# Side-chain changes in an antibody Fv against UPF0342 protein BT9727_0768

The target was UPF0342 protein BT9727_0768 from Bacillus thuringiensis subsp. konkukian.

Target sequence: MTKNIHDVAYELQKAIAENDDFKTLKESYAAVQADAASKNLFDEFRTMQLSLQQKMMQGQEITEEDNQQAQEVVVRIQQDAKITKLMETEQRLNVVIGDVNKIIMKPLEELYSAQQQA

Starting Fv, with the heavy and light chains each numbered sequentially: VH: EVQLVESGAEVKKPGSSVKVSCKASGGTFSNYITSWVRQAPGQGLEWMGRINPKKGTARYAQKFQGRVTITADESTSTAYMELSSLRSEDTAVYYCARALSRARFYAMAYWGQGTTVTVSS VL: QSALTQPASVSGSLGQSVTISCTGTSSILGVFLGISWYQQHPGKAPNLMIYDSGRASGVSNRFSGSKSGNTASLTISGLQAEDEADYYCSSLTLFLIIVFGGGTKLTVL

Co-folded model of the target and the binder:
């Protein structure tokens, strides 16, 4: 029987959802959301993120005030055990996702490599 | 036309400090961020920190926080990087680089020639 | 364990195109703000090629940059022998510090 590429992709999605690093990521995110201090700091970080992204997209200068605010938030993030755990777990999961992406792209990479050799 | 000229090569003992200078010409020094980037033999580029020469404020990569000090002297258009408590792993070429613009301060458009710092016991 | 992941090497034939990828490792806590690309020949200082999708002064239009999601790409078309070099991506993080990828050696066949 011929496999449907989209059905296989949904099987992959299920495997990712069952992955230990993904489960740990969910737990770490829930821990941040359950602690008022950590949640407020995380929300402050996300608000700063959006503001900086908008300034960069618009070509606006990152001001000294932006730098000072960012440094203050960084220090507080680094001292928050729940948020640092969340960051660590996300990094581990991204390695897994990167490995999967390399596997998926392999046929195209091999095709282009064989073409260059021809 | 911006040119960055760094100080000469240094040979240092473990535990000592090194201070590398970066003199800028052909542009307005104080309006732009200067970064310091190092490269160990056979390795990749590693950003150490930056300074806003007009404000005198610096930011550092976490790895170097507490060991690196970056300063600037507007009157001589010179930036400095001092790395303390040197270890053999600090053996590298140290580059200064000036930002493309105020808005694109992360884009390092002009580079010094590099300063080789060797830390040997 | 760089915050930006690049392939260790890529290769291409004269006149062909090659693309070098640069992928950020954090998608929940931050999107990298600004991306820049540097070319480095042996024994030389790095040279800015691309900042976001813009081209640095004096850089051939054979070099172009793009970004999709958490991945930036440097594309070099019409490969020439002098394009053989190391290529680094760099990003401004949401903490307003700069990080470099591990670098990609481009070999021109």

None of these antibodies was made or assayed, so every structure and outcome is a computed prediction.

## Variant 1: heavy alanine 103 to lysine; light isoleucine 28 to proline, glycine 30 to glutamine, phenylalanine 95 to valine

In the starting design, the first reference, light Ile28 lay against target Phe42 and Glu90 and hydrogen-bonded to the latter through its backbone. Light Phe95 rested on target Phe45 and Val74, while heavy Ala103 and light Gly30 only grazed the surface.

The variant was a poorer predicted binder and was set aside. It could not be placed reliably on the target. Proline lacks a backbone NH to donate and valine has less reach than phenylalanine, so either may have removed an anchor.

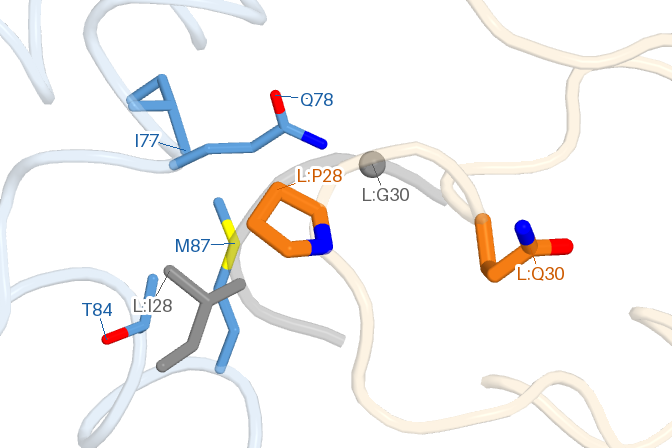
Light isoleucine 28 to proline and glycine 30 to glutamine, with the old binder overlaid on the new pose, old side chains gray, new ones orange, and target Ile77, Gln78, Thr84 and Met87 blue. In every panel, a dashed line is a polar contact in that particular model; the discussion ignores those that don't recur across predictions.

## Variant 2: heavy alanine 103 to lysine; light leucine 29 to phenylalanine

Light Leu29, in CDR-L1, touched target Phe45 and Met87. Heavy Ala103, in CDR-H3, brushed the target loop from Gly59 to Glu61.

The pair was predicted to improve binding and became the reference. Light Phe29 kept the leucine's partners and added target Phe42, Ile83 and Leu86, while heavy Lys103 hydrogen-bonded to the backbone of target Gly59. The larger ring probably filled the hydrophobic patch more completely, although either change could have contributed.

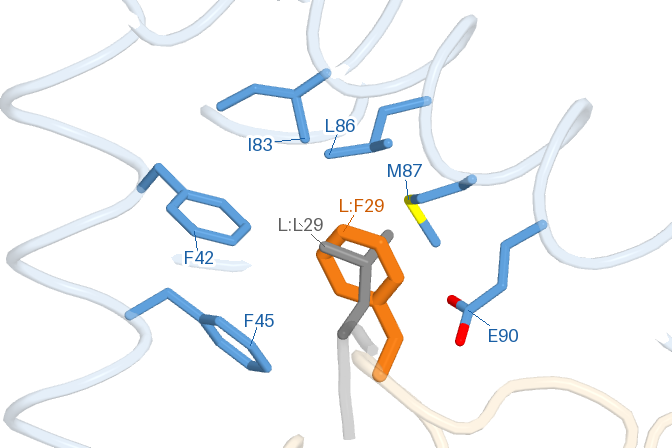
Light leucine 29 to phenylalanine, with target Phe42, Phe45, Ile83, Leu86, Met87 and Glu90.

## Variant 3: heavy serine 101 to threonine; light isoleucine 28 to arginine, phenylalanine 95 to leucine, leucine 96 to arginine

Light Ile28 met target Phe42 and Glu90. In CDR-L3, light Phe95 covered target Phe45, Val74 and Ile77, and light Leu96 touched several residues, including target Leu52 and Ile62. Heavy Ser101 had no consistent partner.

These changes were expected to reduce affinity greatly and were dropped. No dependable pose emerged, but two arginines in place of nonpolar packing residues may have been hard to accommodate.

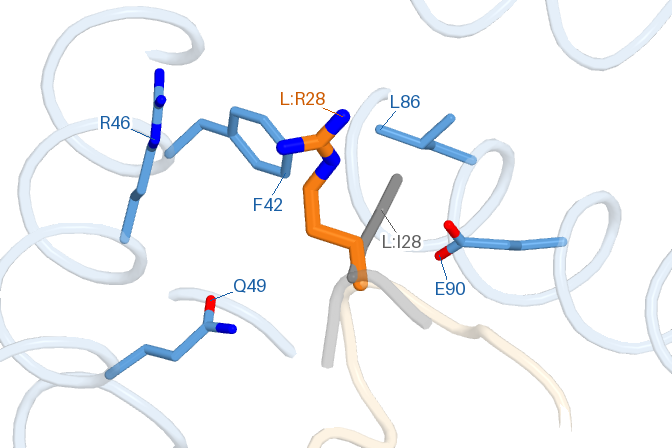
Light isoleucine 28 to arginine, with target Phe42, Arg46, Gln49, Leu86 and Glu90.

## Variant 4: light phenylalanine 95 to valine, leucine 96 to arginine

Together, light Phe95 and Leu96 spanned a largely nonpolar surface that included target Phe45, Leu52, Ile62 and Val74.

The variant was a much poorer predicted binder, and the reference stood. In a shifted pose, light Val95 touched target Phe45 and Met87, and light Arg96 hydrogen-bonded to target Gln91. Heavy-chain contacts with target Glu64 and Gln78 disappeared, suggesting that altered CDR-L3 packing had unsettled both chains.

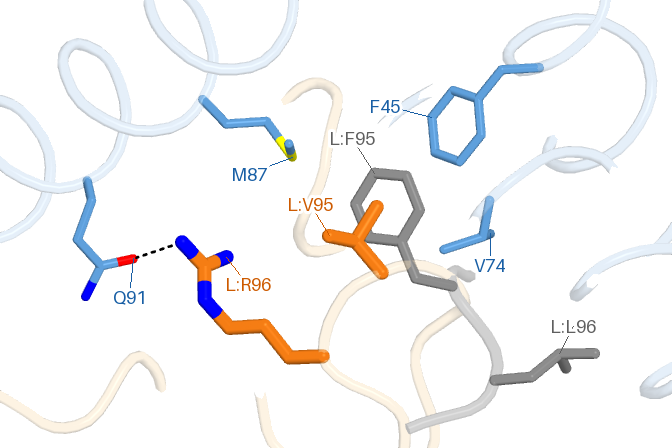
Light phenylalanine 95 to valine and leucine 96 to arginine, with target Phe45, Val74, Met87 and Gln91 and the old binder overlaid on the new pose.

## Variant 5: heavy threonine 34 to isoleucine, arginine 104 to serine; light glycine 30 to glutamate, leucine 96 to lysine

Of these four residues, only light Leu96 engaged the target steadily, at Leu52, Ile62, Asp66, Asn67 and Ala70.

The set was predicted to improve binding slightly and was carried forward. The pose moved, leaving light Lys96 and heavy Ile34 without stable partners and light Glu30 just reaching target Gln49. Heavy Ser104 and Tyr106 hydrogen-bonded to target Glu61, and the light Ser26 backbone to target Asn94. These gains may have offset the lost packing, but no single change could be credited.

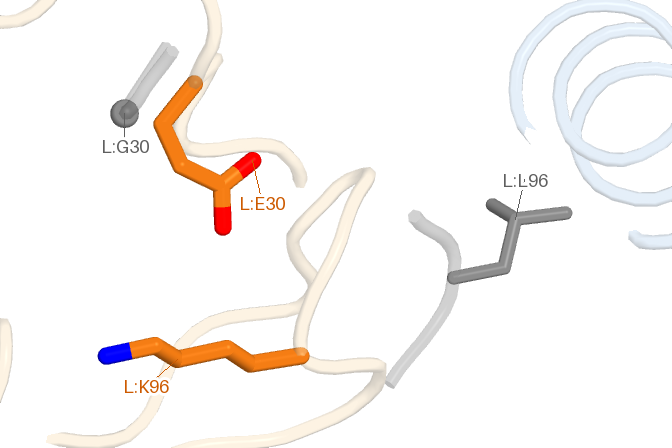
Light leucine 96 to lysine and glycine 30 to glutamate, with the old binder overlaid on the new pose and no target residue near enough to draw.

## Variant 6: light isoleucine 28 to tyrosine, phenylalanine 29 to isoleucine

Light Ile28 touched target Phe42, and its backbone now bonded to target Arg46, Gln49 and Glu90. Light Phe29 filled the adjoining hydrophobic patch.

Binding was predicted to be severely impaired, so neither change was kept. Both positions lost target Phe42, and light Ile29 also fell short of target Ile83. The site appeared to prefer the branched residue first and the ring second.

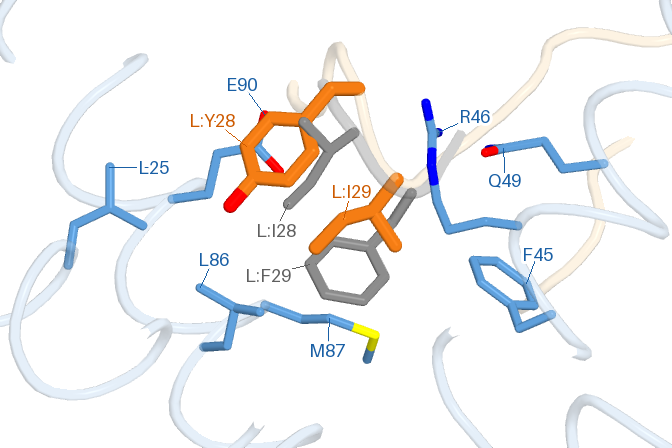
Light isoleucine 28 to tyrosine and phenylalanine 29 to isoleucine, with target Phe45, Arg46, Gln49, Leu86, Met87 and Glu90.

## Variant 7: light glycine 54 to lysine

Light Gly54, in CDR-L2, made no lasting contact with the target.

Lysine left predicted binding essentially unchanged and was not adopted. It formed a salt bridge with target Glu61, but heavy Ser104 and Tyr106 lost their hydrogen bonds there. The glutamate had apparently exchanged partners for little net gain.

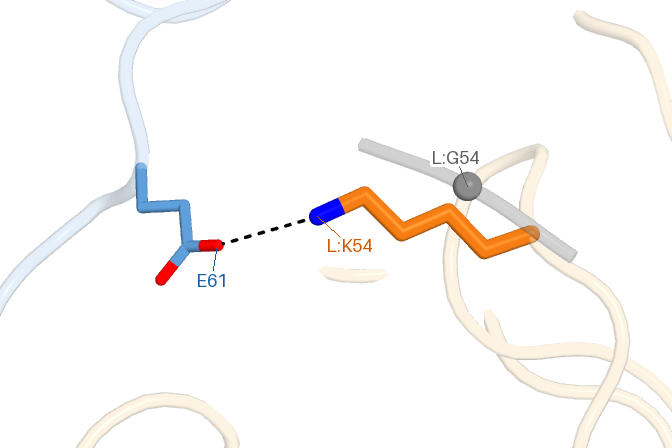
Light glycine 54 to lysine, with target Glu61.

## Variant 8: heavy serine 104 to arginine, methionine 108 to leucine; light valine 31 to isoleucine, phenylalanine 95 to valine

Light Phe95 now contacted target Phe45, Val74, Ile77, Gln78 and Met87. Light Val31 touched target Gln49 and Gln53, heavy Ser104 bonded to target Glu61, and heavy Met108 had no regular partner.

The combination was expected to reduce affinity and was discarded. Light Val95 retained only target Phe45, and light Ile31 only target Gln49. A salt bridge from heavy Arg104 to target Glu61 seemingly could not repay the lost packing.

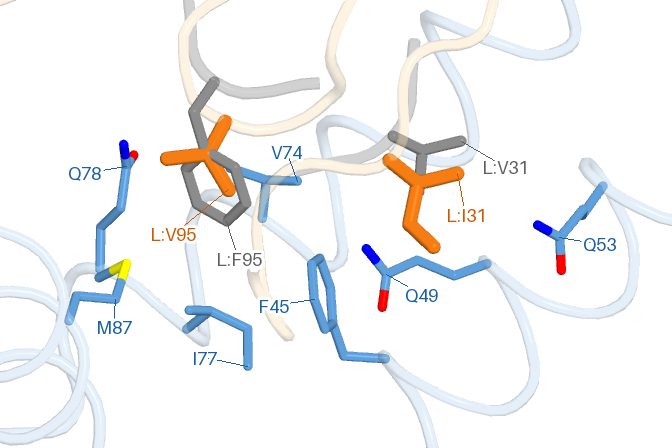
Light phenylalanine 95 to valine and valine 31 to isoleucine, with target Phe45, Gln49, Gln53, Val74, Ile77, Gln78 and Met87.

## Variant 9: heavy isoleucine 33 to valine, serine 104 to alanine; light threonine 93 to asparagine, phenylalanine 95 to valine

Heavy Ile33 and light Thr93 skimmed target Glu64 and Gln71, respectively. Heavy Ser104 bonded to target Glu61, and light Phe95 covered the patch around target Val74.

This was a poorer predicted binder than the reference, which remained. Light Val95 again reached only target Phe45, and heavy Ala104, lacking a hydroxyl, lost the hydrogen bond. Both losses plausibly contributed, despite new salt bridges from CDR-H2.

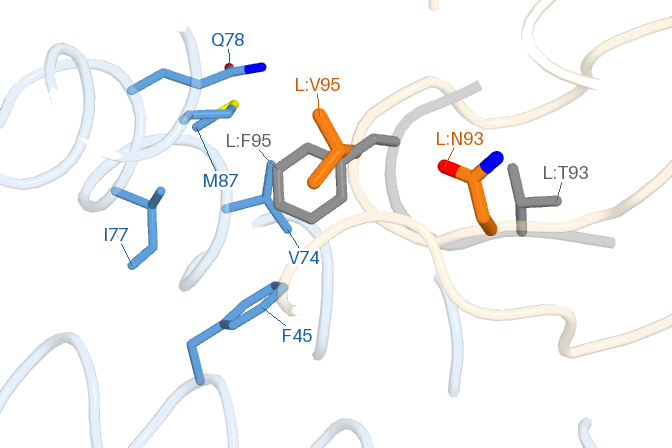
Light phenylalanine 95 to valine and threonine 93 to asparagine, with target Phe45, Val74, Ile77, Gln78 and Met87.

## Variant 10: heavy isoleucine 33 to histidine

Heavy Ile33, in CDR-H1, made only glancing contact with target Glu64.

Expected affinity was about the same, and the reference was retained. Histidine lay against that glutamate and hydrogen-bonded to it, while heavy Tyr106 lost its bond to target Glu61. Surface hydrogen bonds compete with water, which may also have limited the benefit.

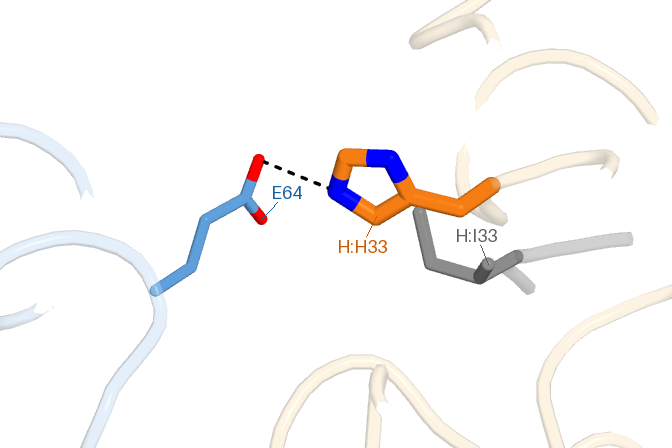
Heavy isoleucine 33 to histidine, with target Glu64.

## Variant 11: heavy lysine 55 to tyrosine, lysine 103 to arginine, phenylalanine 105 to asparagine; light leucine 33 to methionine

Heavy Phe105 lay across target Thr63, Glu64 and Asn67, and light Leu33 across target Leu52, Met56 and Ile62. Heavy Lys103 touched target Glu61, while heavy Lys55 grazed target Gln68.

The changes were predicted to impair binding and were not kept. The Fv shifted, with heavy Asn105 scarcely reaching target Ile62 and light Met33 resting on target Gln53 and Met56. Reduced packing probably outweighed the new contacts from heavy Tyr55 to target Glu64 and heavy Arg103 to target Gly59.

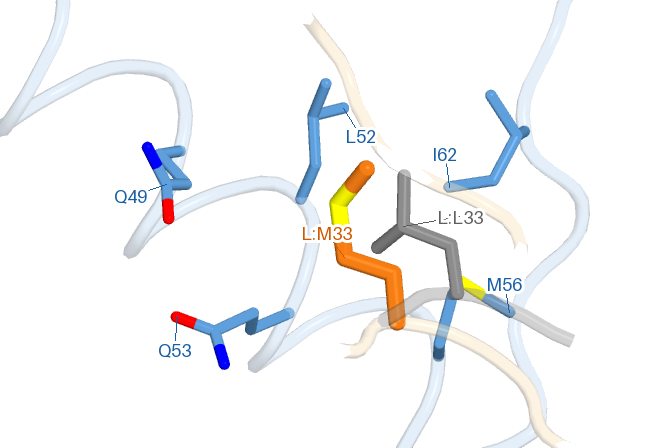
Light leucine 33 to methionine, with target Gln49, Leu52, Gln53, Met56 and Ile62.

## Variant 12: heavy phenylalanine 105 to tyrosine; light isoleucine 28 to proline, valine 31 to isoleucine, threonine 93 to aspartate

Heavy Phe105 sat by target Thr63, Glu64 and Asn67, while the light Ile28 backbone bonded to target Arg46, Gln49 and Glu90. Light Val31 met target Gln49 and Gln53, and light Thr93 brushed target Gln71.

A far poorer predicted binder resulted, leaving the reference in place. Its pose was too uncertain for contacts to explain the result, although proline may have disrupted the CDR-L1 backbone bonds.

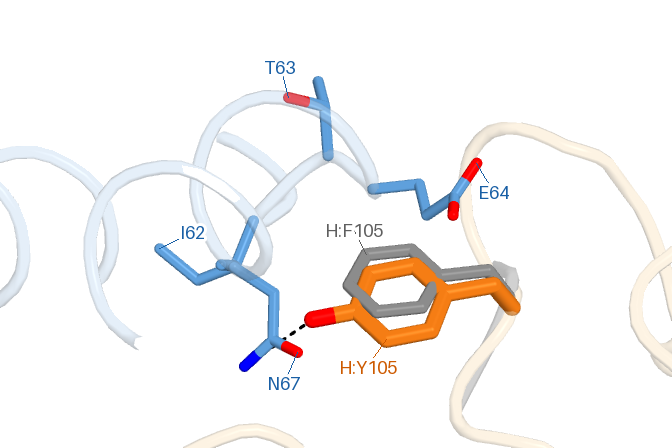
Heavy phenylalanine 105 to tyrosine, with target Ile62, Thr63, Glu64 and Asn67 and the old binder overlaid on the new pose.

## Variant 13: heavy serine 104 to arginine, phenylalanine 105 to aspartate

Both residues faced an acidic stretch, heavy Ser104 bonding to target Glu61 and heavy Phe105 covering target Thr63, Glu64 and Asn67.

The pair was expected to reduce affinity sharply and was rejected. Neither new side chain held a steady contact. Aspartate removed the ring's packing surface and was probably also repelled by the nearby glutamates.

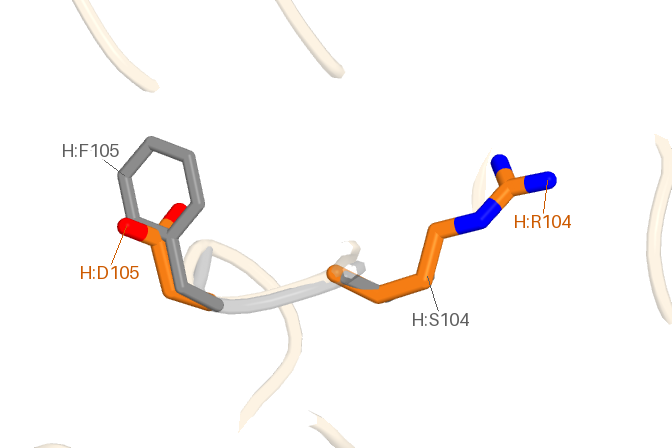
Heavy serine 104 to arginine and phenylalanine 105 to aspartate, with the old binder overlaid on the new pose and no target residue near enough to draw.

## Variant 14: heavy isoleucine 33 to tyrosine; light glutamate 30 to glutamine, threonine 93 to alanine, phenylalanine 95 to valine

Heavy Ile33, light Glu30 and light Thr93 lightly touched target Glu64, Gln49 and Gln71, respectively. Light Phe95 packed broadly around target Phe45 and Val74.

The set was predicted to impair binding greatly and was dropped. No trustworthy pose was obtained. Loss of the ring was a plausible cause, though its effect could not be separated from the others.

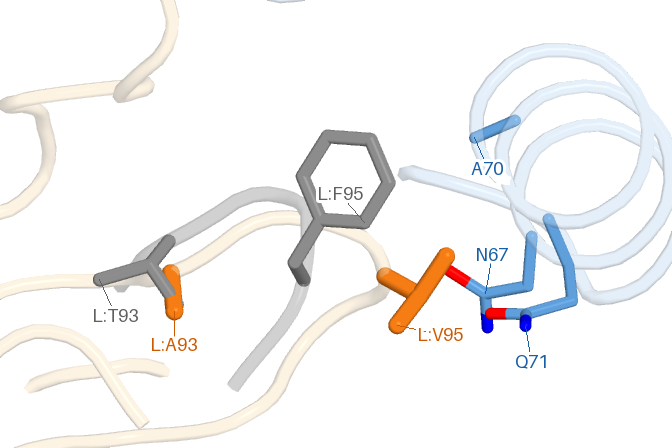
Light phenylalanine 95 to valine and threonine 93 to alanine, with target Asn67, Ala70 and Gln71 and the old binder overlaid on the new pose.

## Variant 15: light glutamate 30 to phenylalanine, phenylalanine 95 to valine

Light Glu30 just reached target Gln49, whereas light Phe95 spanned target Phe45, Val74, Ile77, Gln78 and Met87.

The variant was a much poorer predicted binder and was not retained. In the altered pose, light Val95 touched only target Val74, and light Phe30 merely skimmed target Arg46 and Gln49. A ring beside these polar residues apparently could not replace one in the hydrophobic patch.

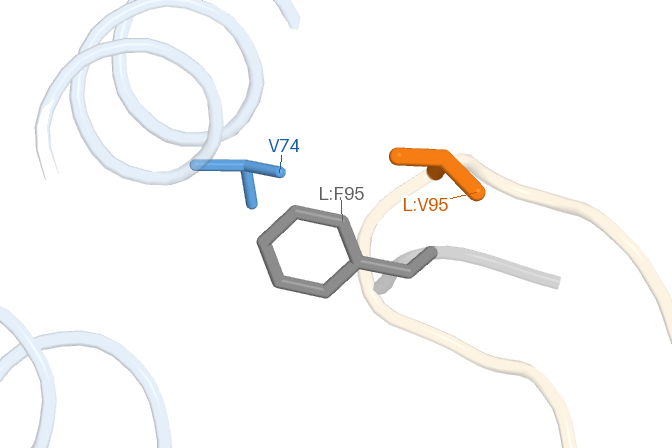
Light phenylalanine 95 to valine, with target Val74 and the old binder overlaid on the new pose.

## Variant 16: heavy serine 104 to arginine; light serine 27 to histidine, tyrosine 51 to histidine, serine 53 to lysine

Light Ser27 hydrogen-bonded to target Glu90. Heavy Ser104 and light Ser53 bonded to target Glu61, which the framework residue light Tyr51 grazed.

These changes were expected to reduce affinity, and the reference held. Light His27 lay against target Glu90 and Gln91 without the hydrogen bond, and light His51 and Lys53 had no stable partners. Although heavy Arg104 formed a salt bridge with target Glu61, small hydroxyl groups seemed to suit these glutamates better.

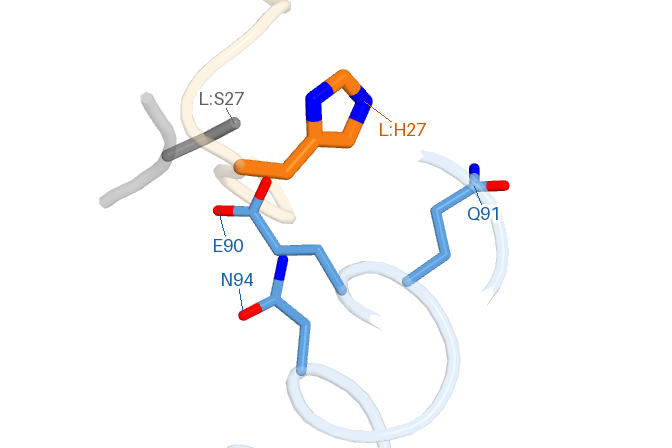
Light serine 27 to histidine, with target Glu90, Gln91 and Asn94.

## Variant 17: light isoleucine 97 to glycine

Light Ile97, in CDR-L3, had no persistent contact with the target.

The change was expected to enhance affinity, and this variant became the reference. Glycine made no steady contact either. Elsewhere, heavy Asn52 gained packing against target Glu64, and heavy Tyr106 lost its bond to target Glu61. The contacts did not clearly explain the gain, but glycine's backbone freedom may have let the loop settle more favorably.

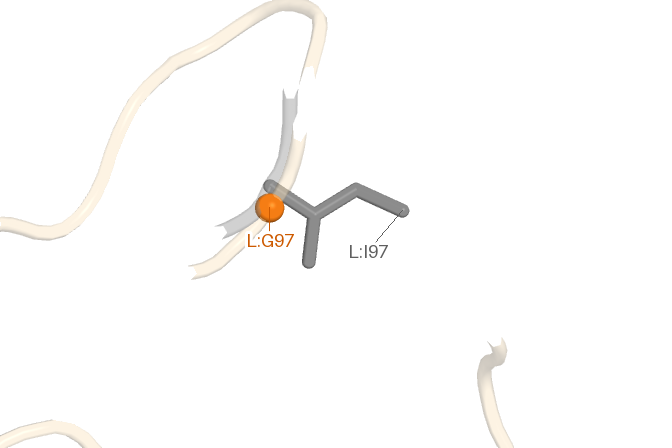
Light isoleucine 97 to glycine, with no target residue near enough to draw.

## Variant 18: heavy lysine 55 to leucine, lysine 103 to glutamine, tyrosine 106 to valine; light isoleucine 28 to valine

Heavy Lys55 brushed target Gln68, and heavy Lys103 and Tyr106 skirted the loop around target Glu61. Light Ile28 leaned on target Phe42.

Binding was predicted to be impaired, and the changes were discarded. Light Val28 preserved the backbone bonds but packed against target Glu90 instead of Phe42. Heavy Gln103 gained a backbone bond to target Glu64, while heavy Leu55 and Val106 lacked steady partners. Isoleucine's extra carbon may have mattered, though it was not tested alone.

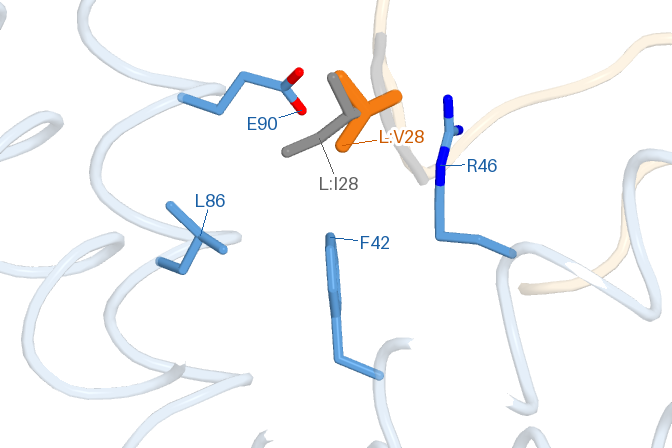
Light isoleucine 28 to valine, with target Phe42, Arg46, Leu86 and Glu90.

## Variant 19: heavy asparagine 52 to tyrosine; light leucine 94 to phenylalanine

Heavy Asn52, in CDR-H2, hydrogen-bonded to target Glu64. Light Leu94 touched target Phe45 and Met48, with a backbone bond to target Gln71.

The pair gave a poorer predicted binder and was not adopted. Light Phe94 added target Gln49, Leu52, Ala70 and Val74 to its contacts, but heavy Tyr52 lost target Glu64 and only grazed Gln68. The lost bond, or crowding by the new ring, may have outweighed the wider packing.

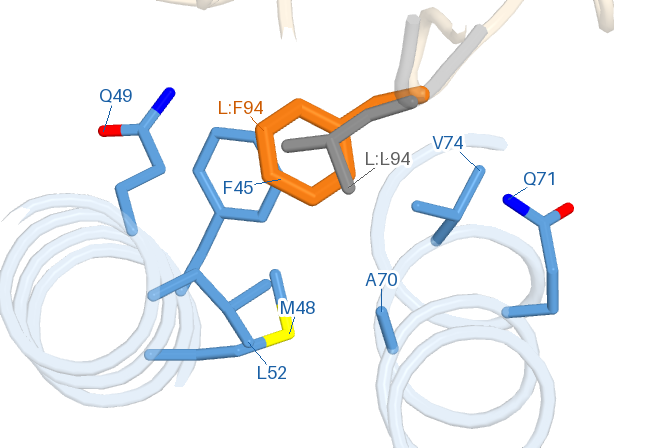
Light leucine 94 to phenylalanine, with target Phe45, Met48, Gln49, Leu52, Ala70, Gln71 and Val74.

## The final design and what the predictions favored

Variant 17 was the best overall, a far better predicted binder than the start, with a confidently modelled interface. It carried heavy Ile34, Lys103 and Ser104 and light Phe29, Glu30, Lys96 and Gly97.

Final sequence: VH: EVQLVESGAEVKKPGSSVKVSCKASGGTFSNYIISWVRQAPGQGLEWMGRINPKKGTARYAQKFQGRVTITADESTSTAYMELSSLRSEDTAVYYCARALSRKSFYAMAYWGQGTTVTVSS VL: QSALTQPASVSGSLGQSVTISCTGTSSIFEVFLGISWYQQHPGKAPNLMIYDSGRASGVSNRFSGSKSGNTASLTISGLQAEDEADYYCSSLTLFKGIVFGGGTKLTVL

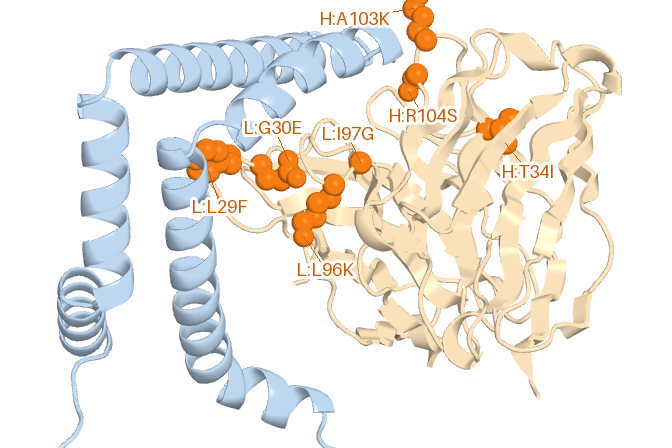
The final complex, with the target pale blue, the binder pale orange and the side chains that differ from the start as orange spheres.

The predictions favored hydrophobic light-chain side chains on the target's helices: Phe29 and Phe95 around target Phe45 and Met87, Ile28 on target Phe42, and Leu94 on target Phe45 and Met48. Hydrogen bonds bordered this patch, from the CDR-L1 backbone to target Arg46, Gln49, Glu90 and Asn94, and from the small light Ser27 to target Glu90. Around target Glu64, the favored arrangement combined the ring of heavy Phe105, a hydrogen bond from heavy Asn52 and a salt bridge from heavy Arg50. Glycine at light 97 was the only change that improved predicted binding when tested alone.

The predictions disfavored variants that shrank light Phe95, replaced light Ile28, or put a polar or acidic residue at heavy 105, although each such change came with others. Extra salt bridges or hydrogen bonds to target Glu61 and Glu64 brought no clear predicted gain alone and did not rescue variants that had lost hydrophobic packing.